# Design review: a nanobody against a viral endonuclease

The site on this endonuclease, from a prokaryotic dsDNA virus, posed a mixed chemical problem. Aromatic and aliphatic side chains from helices and strands lay among charged residues and polar backbone groups, so a binder had to cover nonpolar surface while leaving those groups with water or another partner.

Target sequence: MSIRFENKKDLERENKAVSFFCKLYGFTFKKLGDNDVDFAIIKNNRIICYLEVKGRNRYLNDCYPLPVAIRKLLKLSDKRLNPVMLWACYDGIIFSRVELLKGEIKTGGRKPRVGSTNDIEIMAYYDKDKNLIEVKYEMQKL

Starting nanobody: EVQLVESGGGVVQPGGSLRLSCVASRITDFLNVRAWYRQTPGNQRDWLATIIGETRKNYADSVKGRFTVSRDNAKNTVYLQMNSLRPEDTALYYCRDLQSNYWGQGTLVTVSS

Structure prediction before any mutation:
């Protein structure tokens, strides 16, 4: 089924993004269960943060604002987890500690309905800003 | 609680070199993204260089090839090596930690005959 191949490509892009992030810092990672935050990030055999990955079907130069459902961010509300949000774009990654994210909260994210109630969600939208760290996969030429 | 302290500024002749240091009093941000800026009177702070994690470095076009950013994690220190200095490099140089959004107080570099 074609949808399985699309999900596999999305998973591969997310795994590439987490691996690249970890290489930037000399970290390793462990994937957590499906009902939890996506990854525990490890250095020196200790968990240093928890990381949520969201694929973004955009390039870095055309991905803002970054929408996230508030429901998903609530899983990362415990500061003791040092939570990090990571967006996996086509050509690189964007990340920040969740506690530093500053965005506008709006209703949005409507979906086509088939015999169901409205799917209005409360969304956070993050514009490009100094606290969002962008790293392209390709290095800057010198 | 986290303090950034820049040092290494001074007076140098054109064509000379200086190395700036930015020491963090403690590590509070494990992402540890450090950037260098400079400011001349009456102007906004200009971004110069960023070091992300262990290996990724980015530079403004105006300093590329002349300035090099590096870090020593054991000392919680980021360096800016400035070569081939010009009078227009005269400025107050600032260090910034992006994830804590904290700035140092700056170190003055004067390039003059």
């Amino acid at each position: 089924m074609s949808i399985r191949f699309e999900n596999k490509k999305d998973l591969e892009r997310e795994n590439k993004a987490v691996s690249f992030f970890c290489k930037l810092y000399g970290f390793t990672f462990k994937k957590l269960g499906d009902n939890d935050v996506d990854f525990a990030i490890i250095k020196n055999n200790r968990i240093i943060c928890y990381l949520e990955v969201k694929g973004r079907n955009r390039y870095l130069n055309d991905c803002y604002p970054l929408p996230v459902a508030i429901r998903k961010l609530l899983k990362l509300s415990d500061k003791r987890l040092n939570p990090v949000m990571l967006w996996a774009c086509y050509d690189g990654i964007i990340f920040s500690r969740v506690e530093l994210l500053k965005g506008e909260i709006k209703t949005g994210g409507r979906k086509p309905r088939v015999g169901s109630t409205n799917d209005i969600e409360i969304m956070a939208y993050y514009d490009k800003d100094k606290n969002l760290i962008e790293v392209k996969y390709e290095m800057q030429k010198l | 609680e986290v303090q950034l302290v820049e040092s290494g500024g001074g007076v140098v002749q054109p064509g000379g070199s200086l190395r700036l240091s930015c020491v963090a009093s403690r590590i509070t941000d494990f992402l540890n993204v450090r950037a260098w800026y400079r400011q001349t009177p009456g102007n906004q702070r200009d971004w110069l260089a960023t070091i992300i994690g262990e290996t990724r470095k980015n530079y403004a076009d105006s300093v590329k090839g002349r300035f090099t950013v590096s870090r020593d994690n054991a000392k919680n220190t980021v360096y800016l090596q400035m070569n081939s200095l010009r009078p227009e490099d005269t400025a107050l140089y600032y260090c910034r930690d992006l994830q804590s959004n904290y700035w140092g107080q700056g170190t003055l570099v004067t390039v003059s005959s």

Every structure here was predicted, and every verdict on binding was computed from those structures rather than measured. Numbering is sequential along each chain and follows no antibody scheme.

In the starting nanobody, CDR1 faced the target surface around Tyr25 and Arg97, CDR2 reached target Leu24 and the stretch from Ile133 to Gln140, and CDR3 lay near target Asn131. Each design was made from, and compared with, the best one so far, called the reference. All substitutions were in the binder.

## CDR loops around target Tyr25 and Ile133

If R56H/Q99Y were made, binding would probably be compromised, according to the prediction. In CDR2, Arg56 had hydrogen-bonded to the backbone of target Lys136 and Tyr137 and lain against Met139; the shorter histidine only met Leu24 and Val135. In CDR3, tyrosine preserved nonpolar contact but gave up Gln99's bonds to the backbone of target Arg97 and Asn131. Either polar loss could have mattered, and the starting design remained the reference.

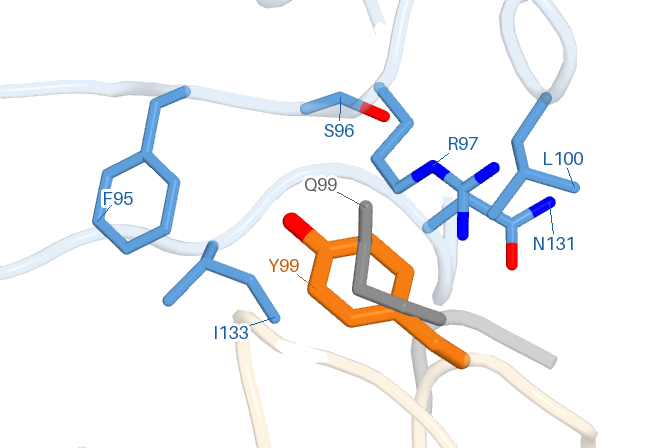
Q99Y near target Arg97, Asn131 and Ile133, with the old side chain gray, the new one orange and target residues blue. In every panel, a dashed line is a polar contact in that particular model; the discussion ignores those that don't recur across predictions.

With N32P/Y59W/L98I, the predicted association improved, and this design became the reference. Pro32 in CDR1 rested on target Tyr25 and bonded to it through the backbone, as binder Leu31 lost its own such bond. Trp59 in CDR2 kept a backbone bond to target Gln140 and added contact with Leu142. Ile98 in CDR3 settled against target Asn131 and Ile133, whereas leucine had only grazed the surface. Broader nonpolar coverage plausibly helped, though no single substitution could be credited.

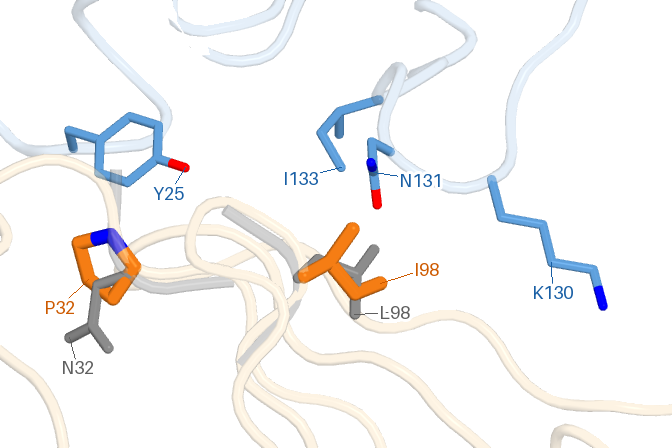
L98I and N32P with target Tyr25, Lys130, Asn131 and Ile133.

The model indicated that P32D/N58E/Q99R left the interface about as strong, and the reference stood. Asp32 largely let go of target Tyr25, Glu58 in CDR2 stayed peripheral, and Arg99 retained only target Asn131 and Ile133 among glutamine's partners. New contacts from binder Phe30 and Arg56 may have compensated. Neither Pro32 nor Gln99 appeared indispensable.

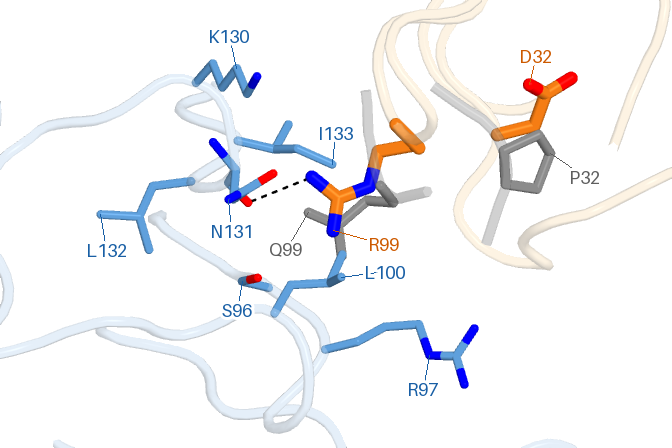
Q99R and P32D, shown with target Ser96, Arg97, Asn131 and Ile133.

If F30D/G53D/R56P were introduced, binding would be expected to suffer severely. No reliable binding arrangement emerged. Phe30 in CDR1 had covered target Cys49, Asn82, Val84 and Arg97, a job for which a small carboxylate seemed ill suited. The design also put charge at CDR2's Gly53, close to target Leu24 and Tyr25, and removed the hydrogen-bonding side chain of binder Arg56, so blame could not be apportioned.

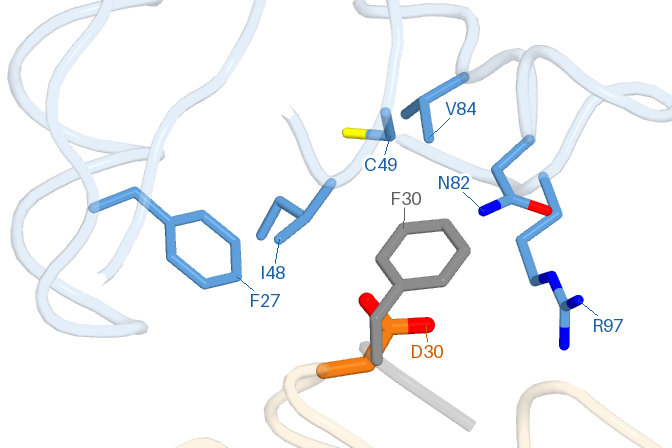
F30D laid onto the reference pose, beside target Cys49, Asn82, Val84 and Arg97.

With I52L/R56G/I98V, the modelled association deteriorated. Leu52 in CDR2 exchanged target Ile133 for Leu24, while Val98 kept target Ile133 but lost Asn131. Glycine could supply none of Arg56's side-chain bonds, and binder Trp59 and framework Lys64 also lost contacts with the target's tail. Loosening along that tail was a likely contributor.

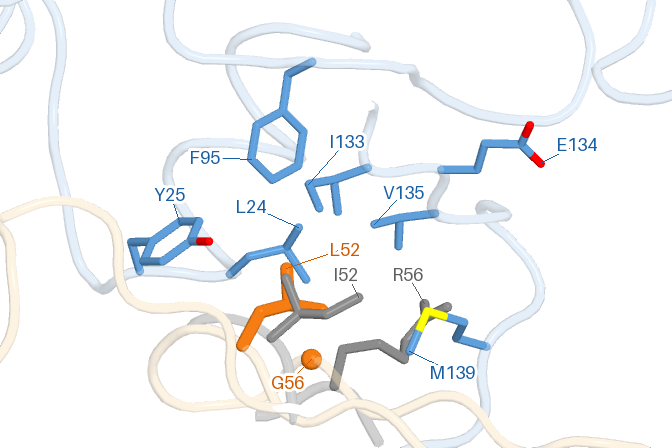
I52L and R56G among target Leu24, Tyr25, Phe95, Val135 and Met139.

The model said that L31D/Q99E greatly weakened the interface, and it could not place the binder with confidence. Leu31 in CDR1 had occupied a hydrophobic patch formed by target Phe21, Tyr25, Val84 and Phe95, where burying aspartate would presumably be costly. Glutamate also lacked the amide donor that Gln99 had offered to the target's backbone.

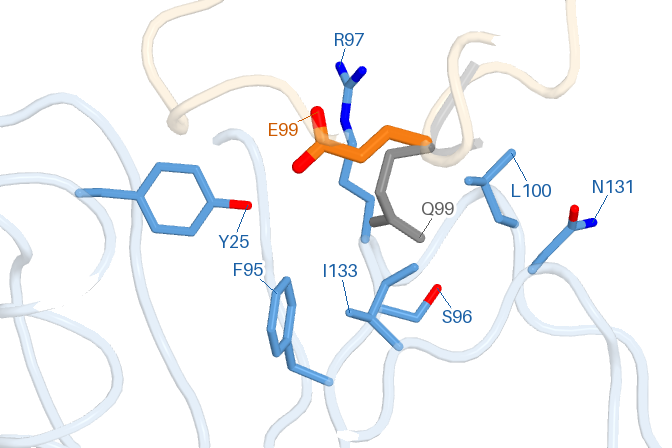
Q99E laid onto the reference pose, near target Ser96, Arg97 and Asn131.

Were F30T/I52M/G53E made, predicted binding would fall sharply. Again the binder's placement was uncertain, leaving only the old contacts as evidence. Threonine removed Phe30's broad ring, methionine replaced a branched side chain seated against target Tyr25, Phe95, Ile133 and Val135, and glutamate added bulk and charge at binder position 53. Any of these could have disturbed the fit.

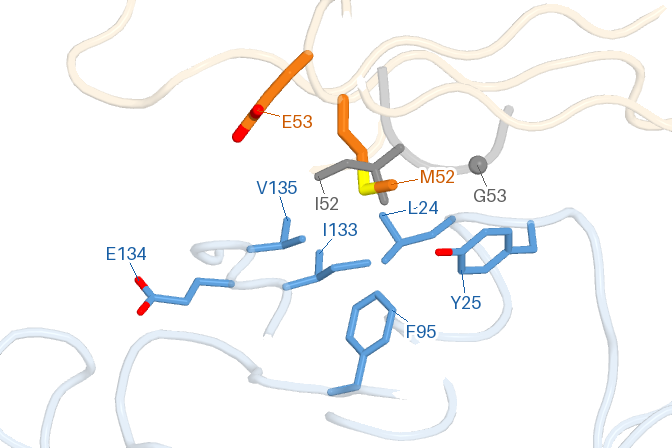
I52M and G53E with target Leu24, Tyr25, Phe95 and Val135.

## The polar rim at target Arg97, Lys130 and Glu134

With S100N/N101D, the computed association seemed to hold, and the reference was unchanged. Neither CDR3 position had made a lasting contact before. Asn100 now brushed target Arg97 and Asp101 met target Lys130, while binder Ile52 lost target Tyr25 and Phe95. Gains at the rim may have offset those losses.

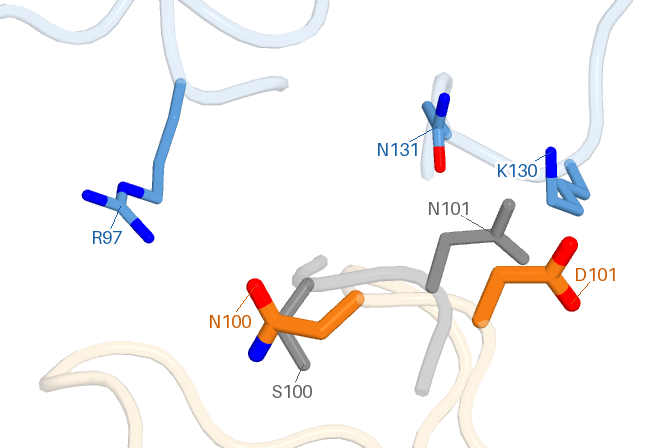
S100N and N101D beside target Arg97, Lys130 and Asn131.

According to the model, N58Q/S100N strengthened the interface, and both substitutions were carried forward. Asn58 had only skimmed target Gln140; glutamine, a methylene longer, hydrogen-bonded to the backbone of target Glu134. Asn100 now bonded to target Arg97, which lost its salt bridge to binder Asp29, and binder Arg56 switched a backbone partner from target Tyr137 to Glu138. Since S100N had brought no gain alongside N101D, Gln58 or the pairing seemed the likelier cause.

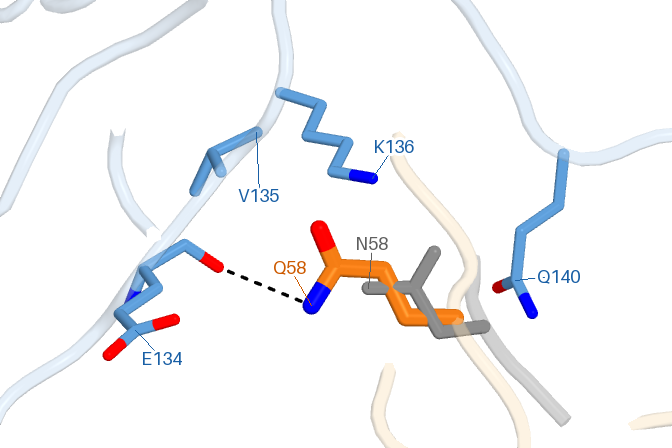
N58Q with target Glu134, Val135, Lys136 and Gln140.

If T28I/R96T were added, binding would be expected to improve, and this design became the reference. Position 28 in CDR1 made no persistent target contact before or after. In CDR3, Thr96 gave up arginine's hydrogen bond to target Asn131. Elsewhere, framework Trp103 gained target Lys130 and binder Phe30 lost target Val84. These contacts did not explain the improvement.

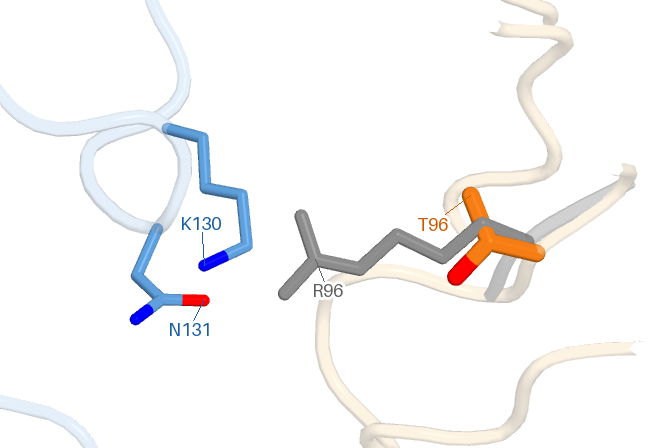
R96T near target Lys130 and Asn131.

## CDR1 and CDR2 over target Leu24, Tyr25 and Phe95

With F30M/I98L, the predicted association stayed about level, and the reference was retained. Met30 kept target Asn82 and Arg97 but not Cys49, while Leu98 kept target Ile133 and traded Asn131 for Lys130. Both binder positions appeared to accept another sizeable hydrophobic side chain.

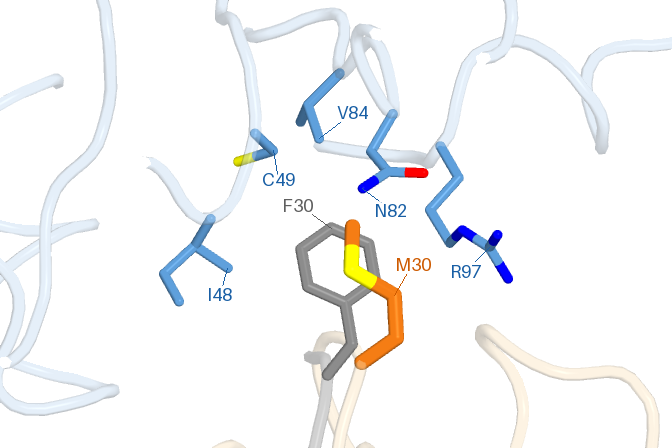
F30M beside target Cys49, Asn82, Val84 and Arg97.

In the model, G53P/E54H weakened the interface greatly. Pro53 pressed against target Tyr25, and His54 touched Leu24 and Tyr25, but the main-chain hydrogen bond between binder Glu54 and target Leu24 was gone. Neighbouring Ile52 also lost target Phe95, Ile133 and Val135. Proline's restricted backbone may have reshaped this part of CDR2, although histidine's share could not be separated.

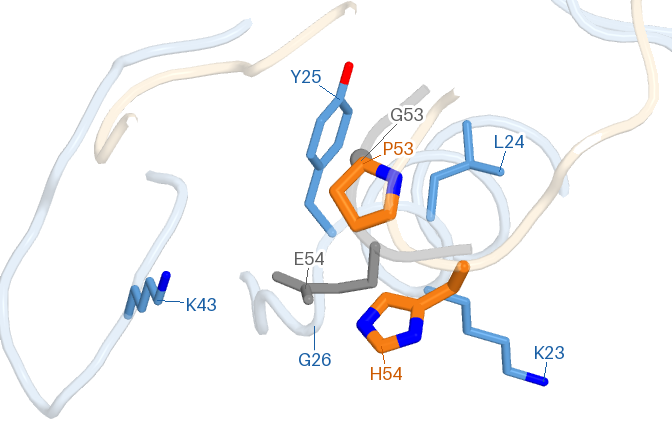
G53P and E54H with target Leu24, Tyr25 and Lys43.

If L31V/R56S were made, computed binding would probably suffer. The shorter Val31 still reached target Phe21, Tyr25 and Phe95, but no longer Arg97. Ser56 lost arginine's bonds to the backbone of target Lys136 and Glu138, and binder Trp59 came away from target Gln140. Histidine and glycine at position 56 had likewise been accompanied by loss of the Gln140 bond, suggesting that arginine helped hold the target's tail.

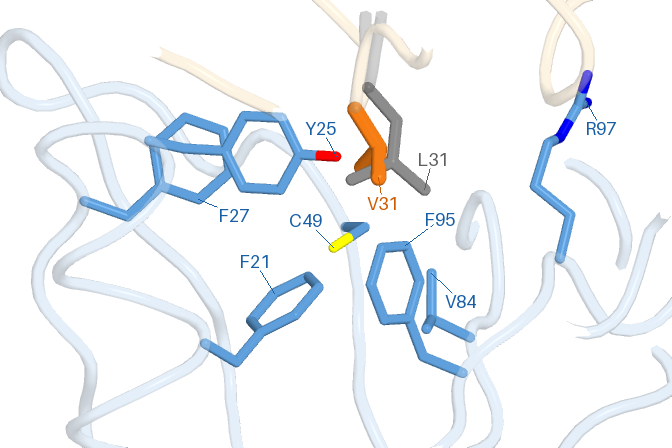
L31V among target Phe21, Tyr25, Phe95 and Arg97.

With L31I/V33D, the association was predicted to deteriorate. Ile31 retained target Tyr25 and Phe95 but lost Phe21 and Arg97. Also in CDR1, Asp33 gained a hydrogen bond to target Tyr25 while giving up valine's contact with Phe95, and binder Ile52 withdrew from target Phe95 and Ile133. The new bond probably did not repay the poorer packing and the charge beside a nonpolar surface.

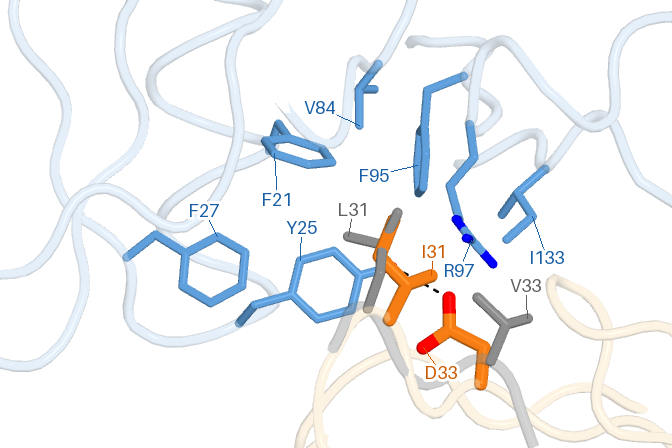
L31I and V33D with target Phe21, Tyr25, Phe95 and Ile133.

The model said that L31F/N100F weakened the interface. Phe31 added target Phe27, Cys49 and Val84 but left Phe95, and adjacent binder Phe30 lost target Cys49 and Arg97. Phe100 lay against target Arg97 without asparagine's hydrogen bond. Competition between the neighbouring CDR1 rings, or the missing bond, may have outweighed the wider contact.

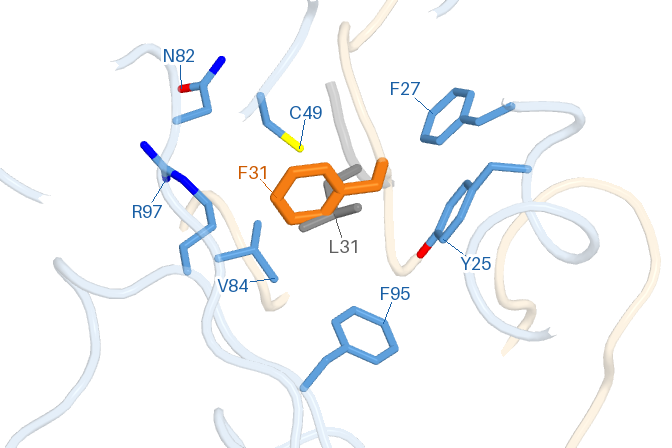
L31F among target Tyr25, Phe27, Cys49, Val84 and Phe95.

Were L31H/I52L/G53R introduced, binding would be expected to be badly compromised. The binder adopted a different pose: His31 lay by target Ile133, Val135 and Met139, away from the aromatic patch, and bonded to the Glu134 backbone. Leu52 scarcely reached the target, and Arg53 met target Leu142. The original arrangement apparently could not accommodate these substitutions together, and the reference stood.

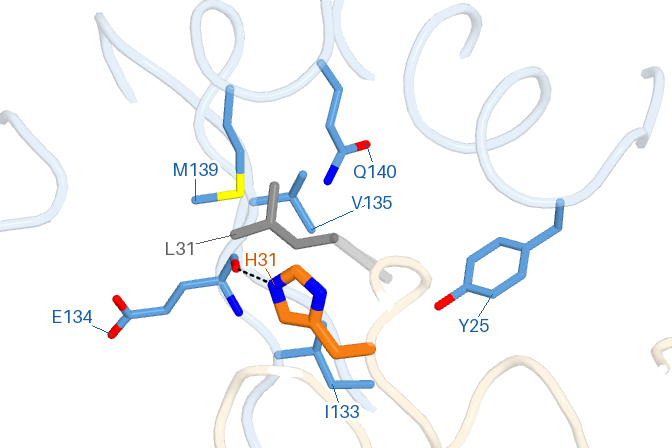
L31H with the previous binder laid onto the new pose, near target Ile133, Glu134, Val135 and Met139.

## The whole interface

The best design carried T28I/N32P/N58Q/Y59W/R96T/L98I/S100N. It was predicted to bind far better than the starting nanobody, with a confidently modelled interface.

Final sequence: EVQLVESGGGVVQPGGSLRLSCVASRIIDFLPVRAWYRQTPGNQRDWLATIIGETRKQWADSVKGRFTVSRDNAKNTVYLQMNSLRPEDTALYYCTDIQNNYWGQGTLVTVSS

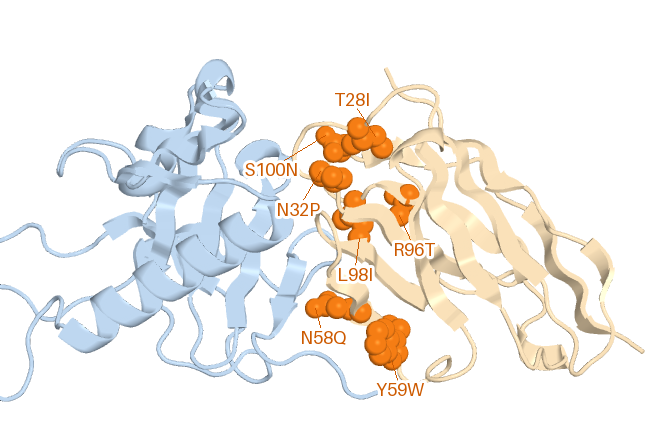
The final complex, with the target pale blue, the binder pale orange and side chains that differ from the start as orange spheres.

The predictions favored a hydrophobic centre, with binder Leu31, Val33 and Ile52 covering target Phe21, Tyr25, Phe95, Ile133 and Val135. Beside it, phenylalanine or methionine served at binder position 30, and isoleucine or leucine at 98. They also favored hydrogen bonds to the target's backbone, from the long polar side chains of binder Arg56, Gln58 and Gln99 and from the main chain of Glu54, next to a flexible Gly53. At the edges, the preferred binder placed Trp59 on target Leu142 and Asn100 on target Arg97, while its Ile28/Thr96 pair helped for reasons that remained unclear.

Every design that replaced binder Leu31, Gly53 or Arg56 fared worse, although each carried other substitutions too. With that caveat, the predictions favored keeping those residues and avoiding carboxylates against the hydrophobic centre, small polar side chains at position 30, any added bulk at 53 and shorter side chains at 56.